# A nanobody against plant small nuclear ribonucleoprotein G

The target was small nuclear ribonucleoprotein G from flowering plants (Mesangiospermae), one of the Sm proteins that form a ring around spliceosomal RNAs. The site lay along an exposed strand near its C-terminus, together with a short helix and the neighbouring loops.

Target sequence: MSRSGQPPDLKKYMDKKLQIKLNANRMVVGTLRGFDQFMNLVVDNTVEVNGDEKTDIGMVVLRGNSVVTVEALEPVNRAQ

Starting nanobody: QVQLVESGGGLVQPGGSLRLSCAASGSSFRFDEMGWYRQAPGEQRESVASMTSGGSTNYADSVKGRFTISRDNAKNTVALQMNSLKPEDTAVYYCHAETEYRGFFTMYWGQGTQVTVSS

Modelled complex:
């Protein structure tokens, strides 16, 4: 049985509010609406955080090669 | 803040070997899974090898028999021994880890280290 190299599994993060750290210490907070096999992410209701500055940037596509950390801000299976 | 830092990438001839290392800084907790992904330009990011904290391993079929993953749980490090390298192994290799705490999942990625296999 083949275990082909699979893309990262982001299904459990769908429709969750996420904090996403990007390269160069950039950070966004928003809701995951989509992803692809290249780890590109579609994020909505997105706020970009740069030090003390917060900017609403709406719906954006984040390039997979820029993503450093994906932290779920909501539990996946149940509230704690 | 947790940060994954890769080392050991570089340029190597076909048939050669490289050893990648990844260390987690900023935390001493044990990750539920650590491993390696790779991505070449225009290609999907694909799993190469992974290991759970309990020692279970998985490998992509394209690397079985050539690559060996290992972990040091006490140091929160993961390594990938890559032997018999081929041009198709050329990619950026990303250290990857994931943790879960009470349903809260966090996925971590290193910045990547370039591996180039070329004559």
């Amino acid at each position: 049985m083949s275990r082909s190299g699979q893309p990262p599994d982001l299904k459990k993060y769908m429709d969750k509010k996420l904090q996403i750290k990007l390269n160069a210490n950039r950070m966004v907070v928003g809701t995951l609406r989509g992803f692809d096999q290249f780890m590109n992410l579609v994020v909505d209701n997105t706020v970009e955080v740069n030090g003390d500055e917060k900017t609403d940037i709406g719906m954006v596509v984040l390039r997979g090669n820029s993503v450093v950390t994906v932290e779920a801000l909501e539990p996946v299976n149940r509230a704690q | 803040q947790v940060q994954l830092v890769e080392s050991g990438g570089g340029l190597v001839q076909p048939g050669g070997s490289l050893r990648l290392s990844c260390a987690a800084s900023g935390s001493s907790f044990r990750f539920d899974e650590m491993g390696w992904y790779r991505q070449a330009p225009g290609e999907q990011r694909e799993s190469v090898a992974s290991m759970t904290s309990g020692g279970s391993t998985n490998y992509a079929d394209s690397v079985k028999g050539r690559f060996t993953i290992s972990r040091d749980n006490a140091k929160n490090t993961v390594a990938l021994q890559m032997n018999s390298l081929k041009p198709e192994d050329t990619a950026v290799y990303y250290c990857h880890a994931e943790t879960e705490y009470r349903g809260f999942f966090t996925m971590y990625w290193g910045q990547g280290t370039q591996v180039t296999v070329s004559s």

Residues are numbered sequentially along each chain, not by an antibody scheme. Every structure and every judgement about binding here came from computational prediction, not from measurement.

In the starting model, the nanobody's CDR3 ran alongside the target strand. Binder F105, M107 and W109 made backbone hydrogen bonds with target A72, V70 and V68, respectively, as in a β-sheet. Binder framework residues Y37 and Q44 to S47 met the target's N-terminal loop and the loop carrying Q37. Each mutant was compared with the parent sequence, meaning the best design up to that point.

## E98→T

The predicted effect of E98→T, in CDR3, was strongly negative. The glutamate had formed a salt bridge with K12 and a hydrogen bond with Y13, both on the target's short helix. Threonine is neutral and much shorter, so it probably could not replace either interaction. The mutant could not be placed reliably on the target, which left no new contacts to inspect.

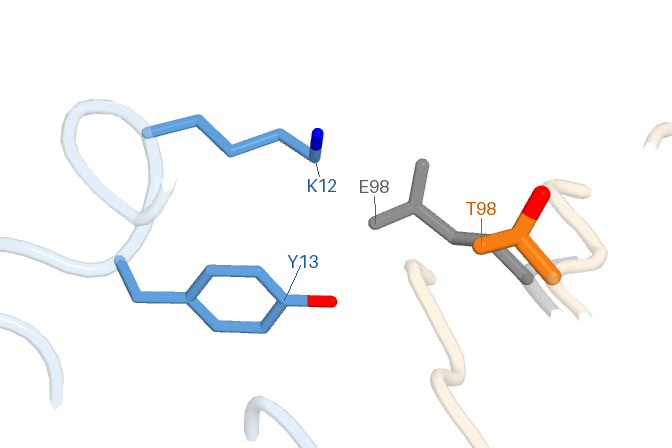
Binder E98→T laid onto the parent's pose, with the old side chain in gray, the new one in orange, and target K12 and Y13 in blue. In every panel, a dashed line is a polar contact in that particular model; the text counts only contacts that most of the models share.

## G103→W

G103→W, also in CDR3, was predicted to be very harmful. The glycine had made a backbone hydrogen bond with target V76, whereas the tryptophan mutant had no dependable binding mode. A large indole ring may have been hard to accommodate where the loop passed so close to the target's C-terminal tail.

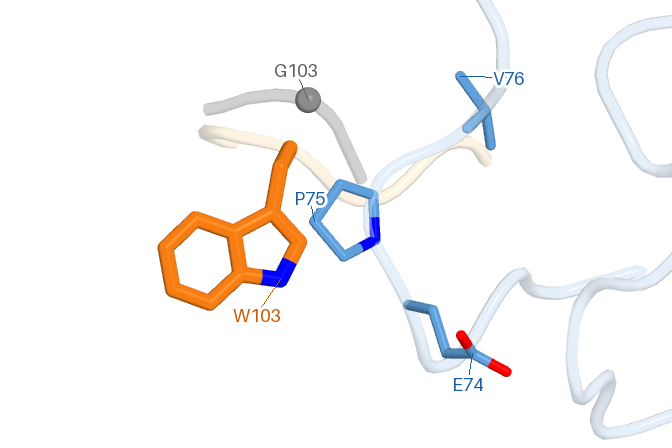
Binder G103→W beside target E74, P75 and V76.

## E98→D

Shortening the acid with E98→D had a large negative predicted effect. Aspartate kept the charge that had paired with target K12, yet no convincing complex emerged. Taken with the threonine result, this suggested that reach mattered as well as charge: glutamate's extra methylene may be what brought its carboxylate to target K12 and Y13.

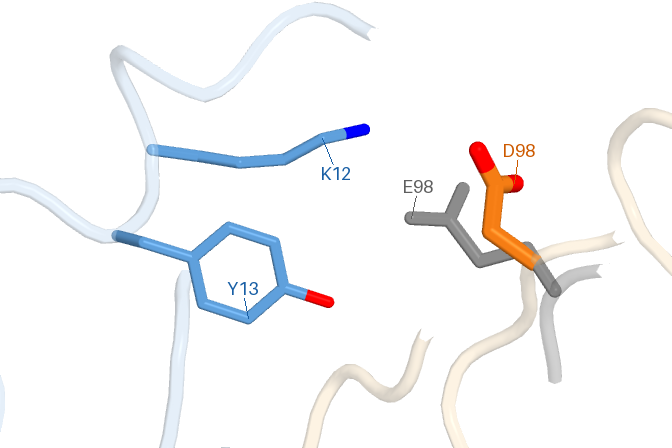
Binder E98→D with target K12 and Y13.

## G103→L and T106→K

Together, the CDR3 mutations G103→L and T106→K were predicted to be severely harmful. In the parent, G103 had bonded to the backbone of target V76, and T106 had rested against target E71. Lysine might seem a natural partner for that glutamate, but the mutant's position on the target was too uncertain to show any pairing. Either mutation, or both, could have caused the loss.

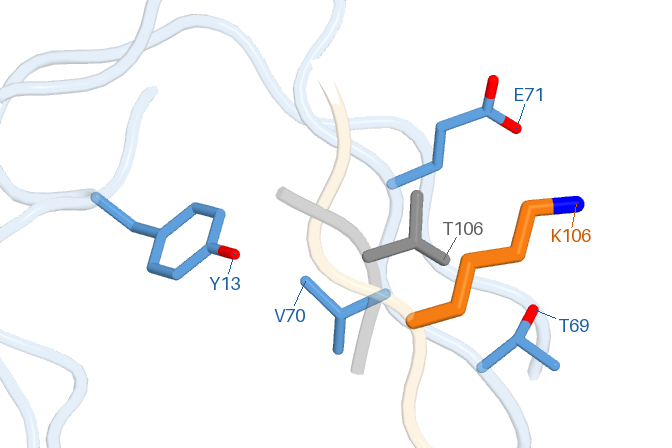
Binder T106→K with target Y13, T69, V70 and E71.

## F105→L

For F105→L in CDR3, the predicted effect was positive. The phenylalanine had lain against target K12, Y13 and V76. Leucine lost touch with K12 in this model but kept the other side-chain contacts and the backbone hydrogen bond to target A72. A smaller hydrophobic group evidently sufficed, and it may have let the loop settle more comfortably.

The surrounding interface shifted too. Binder E100 gained a salt bridge with target R78, binder M107 packed against target V70, and binder A60 reached target S4. Meanwhile, hydrogen bonds from binder R45 to target G64 and from binder E98 to target Y13 disappeared. This mutant became the parent sequence.

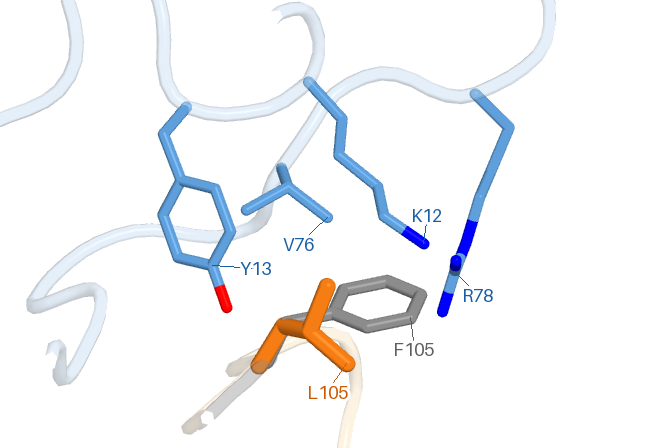
Binder F105→L among target K12, Y13, V76 and R78.

## T106→L

T106→L was predicted to do substantial harm. The threonine had contacted target E71 from the middle of the paired stretch of CDR3, and with leucine there the complex was no longer well defined. Threonine is small, polar and β-branched, a good fit for an exposed strand position beside an acid. Leucine has none of those properties, though this mutant could not tell which mattered.

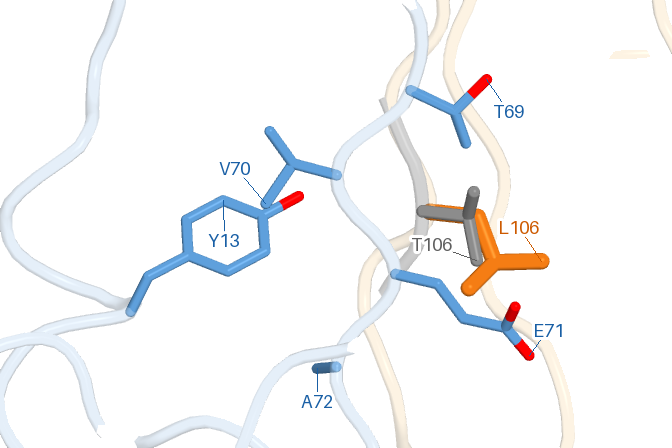
Binder T106→L laid onto the parent's pose, near target Y13 and the strand from T69 to A72.

## T106→I and Y108→W

Combining T106→I with Y108→W gave a strongly negative predicted effect. These CDR3 residues had leaned on target E71 and T69, respectively, along the same face of the strand. Isoleucine kept the β-branch but dropped the hydroxyl, while tryptophan enlarged the ring. With no trustworthy model of the complex, and neither mutation tried alone, their contributions could not be separated.

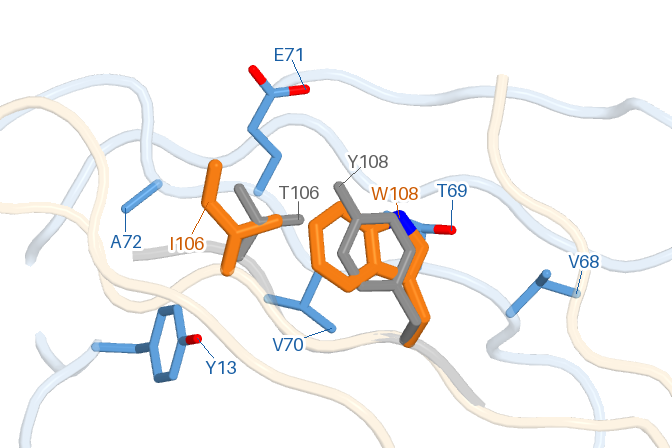
Binder T106→I and Y108→W laid onto the parent's pose, with target Y13 and V68 to A72.

## S28→N and G103→D

The pair S28→N and G103→D was predicted to be helpful. Binder position 28, in CDR1, had no persistent contact with the target before or after. At position 103, aspartate kept the backbone hydrogen bond to target V76, packed against target P75 and formed a salt bridge with target R78. The contact between binder A60 and target S4 was lost.

Glycine was therefore not essential, and a short acid seemed to suit the basic tail better than tryptophan had. That makes the aspartate the more plausible source of the gain, although no mutant isolated it. Both mutations passed into the parent sequence.

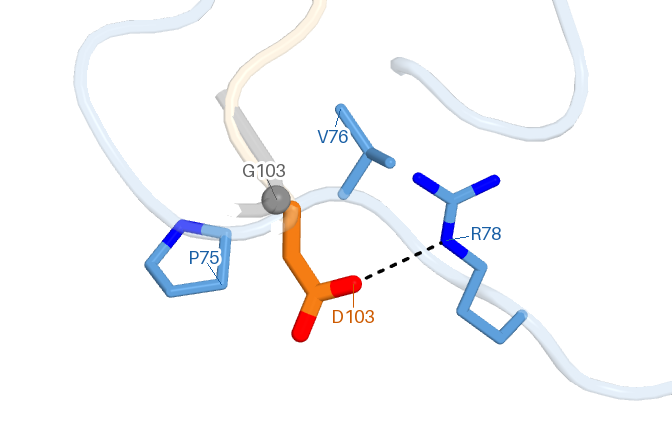
Binder G103→D with target P75, V76 and R78.

## T106→I and M107→H

The predicted effect of T106→I with M107→H was sharply negative. While T106 had faced target E71, M107 had pointed the other way, into a hydrophobic patch formed by target L10, Y13 and V70, and had bonded to the V70 backbone. A rigid, polar histidine would probably fill that patch less well than flexible methionine. However, no reliable arrangement was found for the mutant, and the threonine had been replaced too, so histidine could not be singled out.

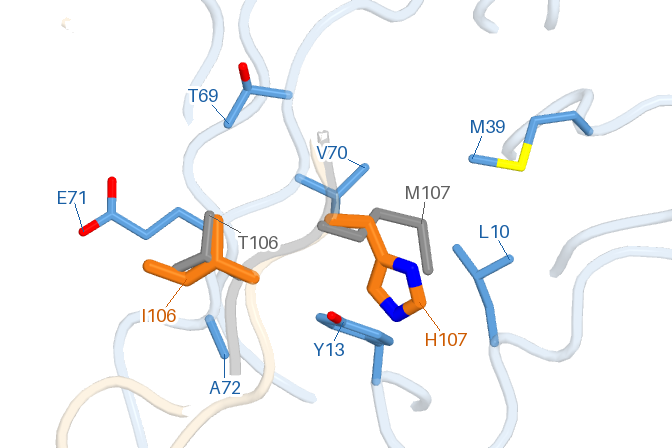
Binder M107→H and T106→I laid onto the parent's pose, with target L10, Y13, M39 and T69 to A72.

## T106→R

On its own, T106→R was predicted to be highly harmful. Arginine could in principle have turned the threonine's contact with target E71 into a salt bridge, but the nanobody found no credible placement. An opposite charge apparently could not make up for whatever the threonine provided.

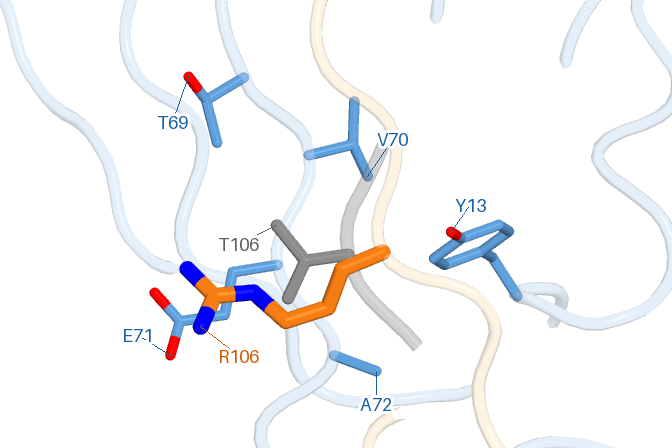
Binder T106→R laid onto the parent's pose, beside target Y13 and T69 to A72.

## T106→A

Trimming the side chain with T106→A also had a large negative predicted effect, again leaving the binding mode unresolved. Since alanine is smaller than threonine, crowding could not explain all the losses here. More likely, threonine's compact, polar, branched side chain both supported the strand conformation and fitted against target E71. That packing contact alone did not account for such sensitivity.

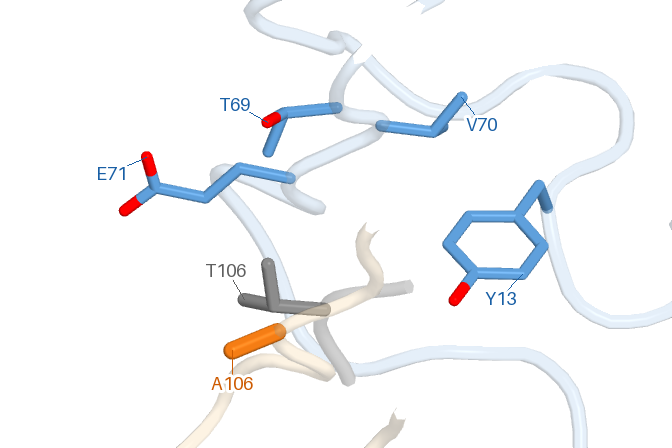
Binder T106→A laid onto the parent's pose, with target Y13, T69, V70 and E71.

## L105→E

L105→E was predicted to be very harmful. In the current parent, the leucine touched target K12, Y13 and V76. Glutamate retained K12, V76 and the backbone bond to target A72, and it added salt bridges with target K12 and R78. Binder E98 also regained a salt bridge with target K12, which had lapsed in the parent.

What went missing was the packing against target Y13, which both phenylalanine and leucine had supplied. The likely lesson is that this position needed a hydrophobic group, and that exposed ion pairs did not repay the cost of putting a carboxylate there.

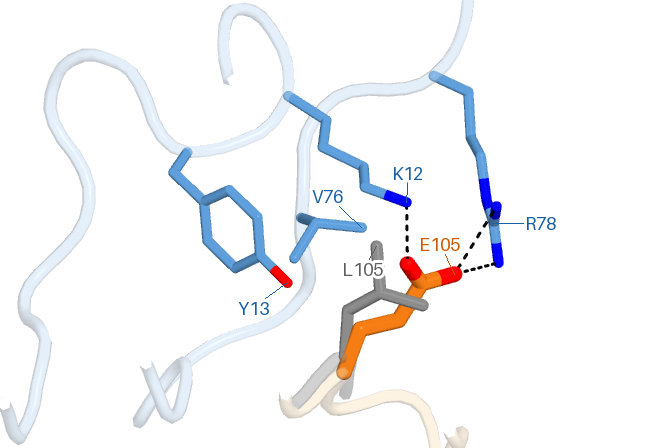
Binder L105→E among target K12, Y13, V76 and R78.

## F104→H

The CDR3 mutation F104→H had a positive predicted effect. Phenylalanine had lain across target L73, E74 and P75. Histidine kept L73 but shifted its other contacts to target E71, packing against it and forming a hydrogen bond. An imidazole offers both a flat surface and a hydrogen-bond donor, which plausibly suited this mixed hydrophobic and acidic spot.

Binder E98 recovered its interactions with target K12 and Y13, while binder D103 lost its contacts with target P75, V76 and R78. The prediction improved despite that trade, so the aspartate's salt bridge appeared dispensable. H104 was kept in the parent sequence.

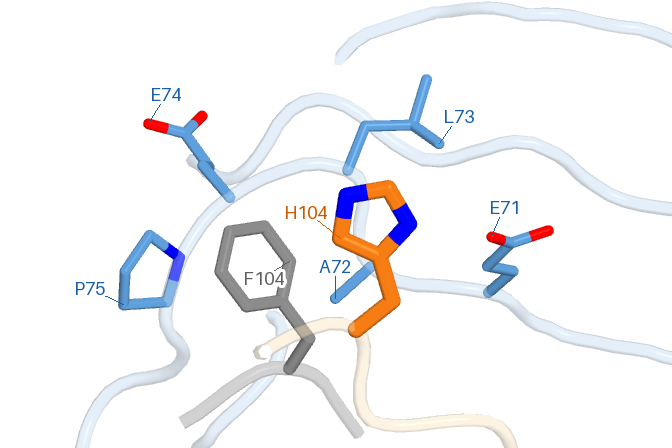
Binder F104→H beside target E71, A72, L73, E74 and P75.

## Y108→I

Y108→I was predicted to be harmful, though less so than the other unfavorable mutations. Isoleucine packed against target T69 just as tyrosine had, so the contacts did not explain the decline. Tyrosine's broad ring may simply have covered the strand better.

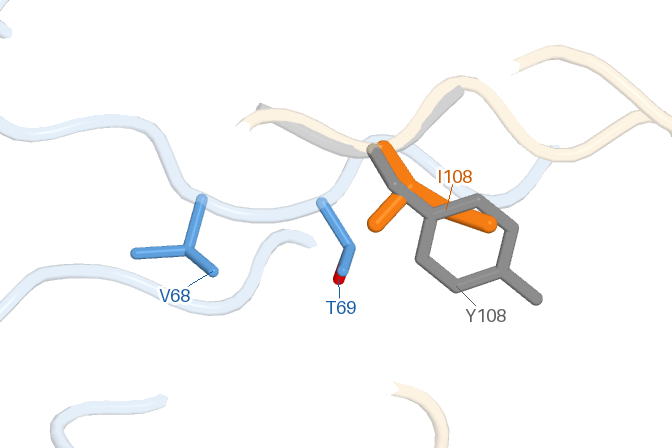
Binder Y108→I with target V68 and T69.

## E33→G and Y108→L

For E33→G with Y108→L, the predicted effect was heavily negative, and the complex could not be modelled with confidence. Binder E33, in CDR1, had made no lasting target contact, but glycine there could have loosened the nanobody's own structure. Leucine, like isoleucine, removed the ring that had sat on target T69. Either change may have contributed.

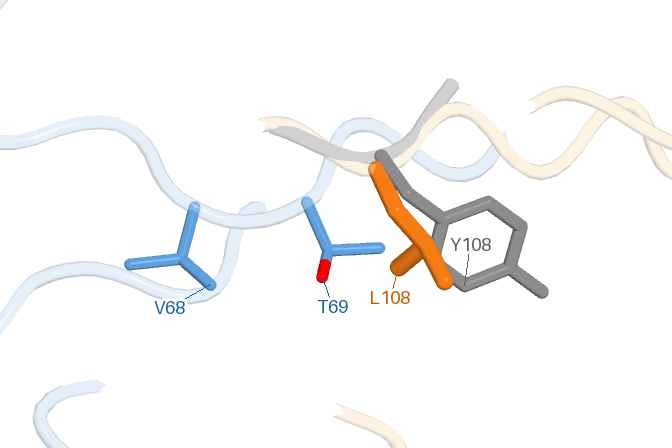
Binder Y108→L laid onto the parent's pose, with target V68 and T69.

## Y59→S

Y59→S, in CDR2, was predicted to be harmless, with no real gain either. Neither tyrosine nor serine held a consistent contact with the target, which fitted the neutral result. The parent sequence kept its tyrosine.

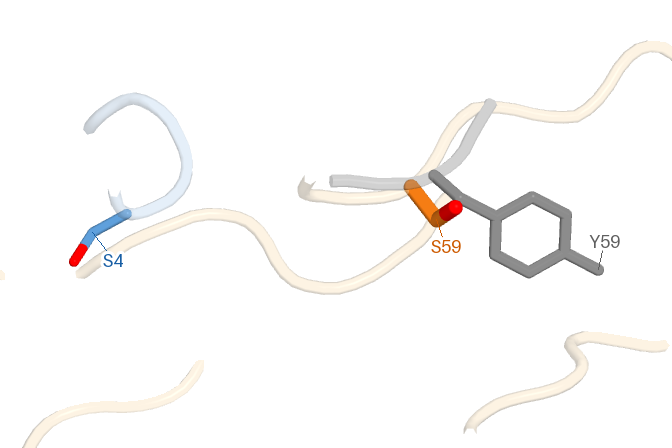
Binder Y59→S with target S4.

## The resulting design and the target's preferences

The best design carried S28→N, G103→D, F104→H and F105→L. Its modelled interface was confident, and it was predicted to be far better than the starting nanobody.

Final nanobody: QVQLVESGGGLVQPGGSLRLSCAASGSNFRFDEMGWYRQAPGEQRESVASMTSGGSTNYADSVKGRFTISRDNAKNTVALQMNSLKPEDTAVYYCHAETEYRDHLTMYWGQGTQVTVSS

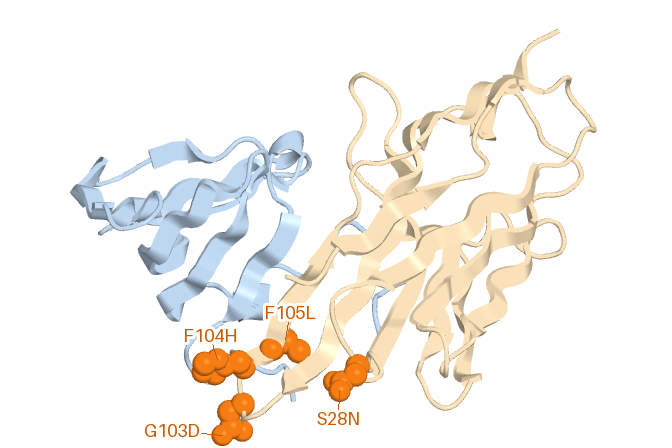
The whole final complex, with the target in pale blue, the binder in pale orange, and side chains that differ from the start as orange spheres.

The predictions favored a CDR3 paired with the target strand through the backbones of binder 105, 107 and 109. On one face they favored hydrophobic side chains: leucine at 105 against target Y13 and V76, with the original M107 against target L10 and Y13 and W109 against target P8, M39 and V68. On the other face, they favored histidine at 104 and threonine at 106 beside target E71, and tyrosine at 108 over target T69.

Around this core, a full-length glutamate at binder 98 reached target K12 and Y13, and binder E100 paired with target R78. Aspartate was acceptable at binder 103, though it ended without a steady contact. The framework contacts with target G5, Q6, P8 and Q37 persisted but were never probed by mutation.

The changes to avoid, by these predictions, were shortening binder E98, replacing T106, putting tryptophan at 103 or an acid at 105, and exchanging Y108 for an aliphatic residue. Above all, the models favored preserving the strand pairing and its hydrophobic packing over adding charge pairs.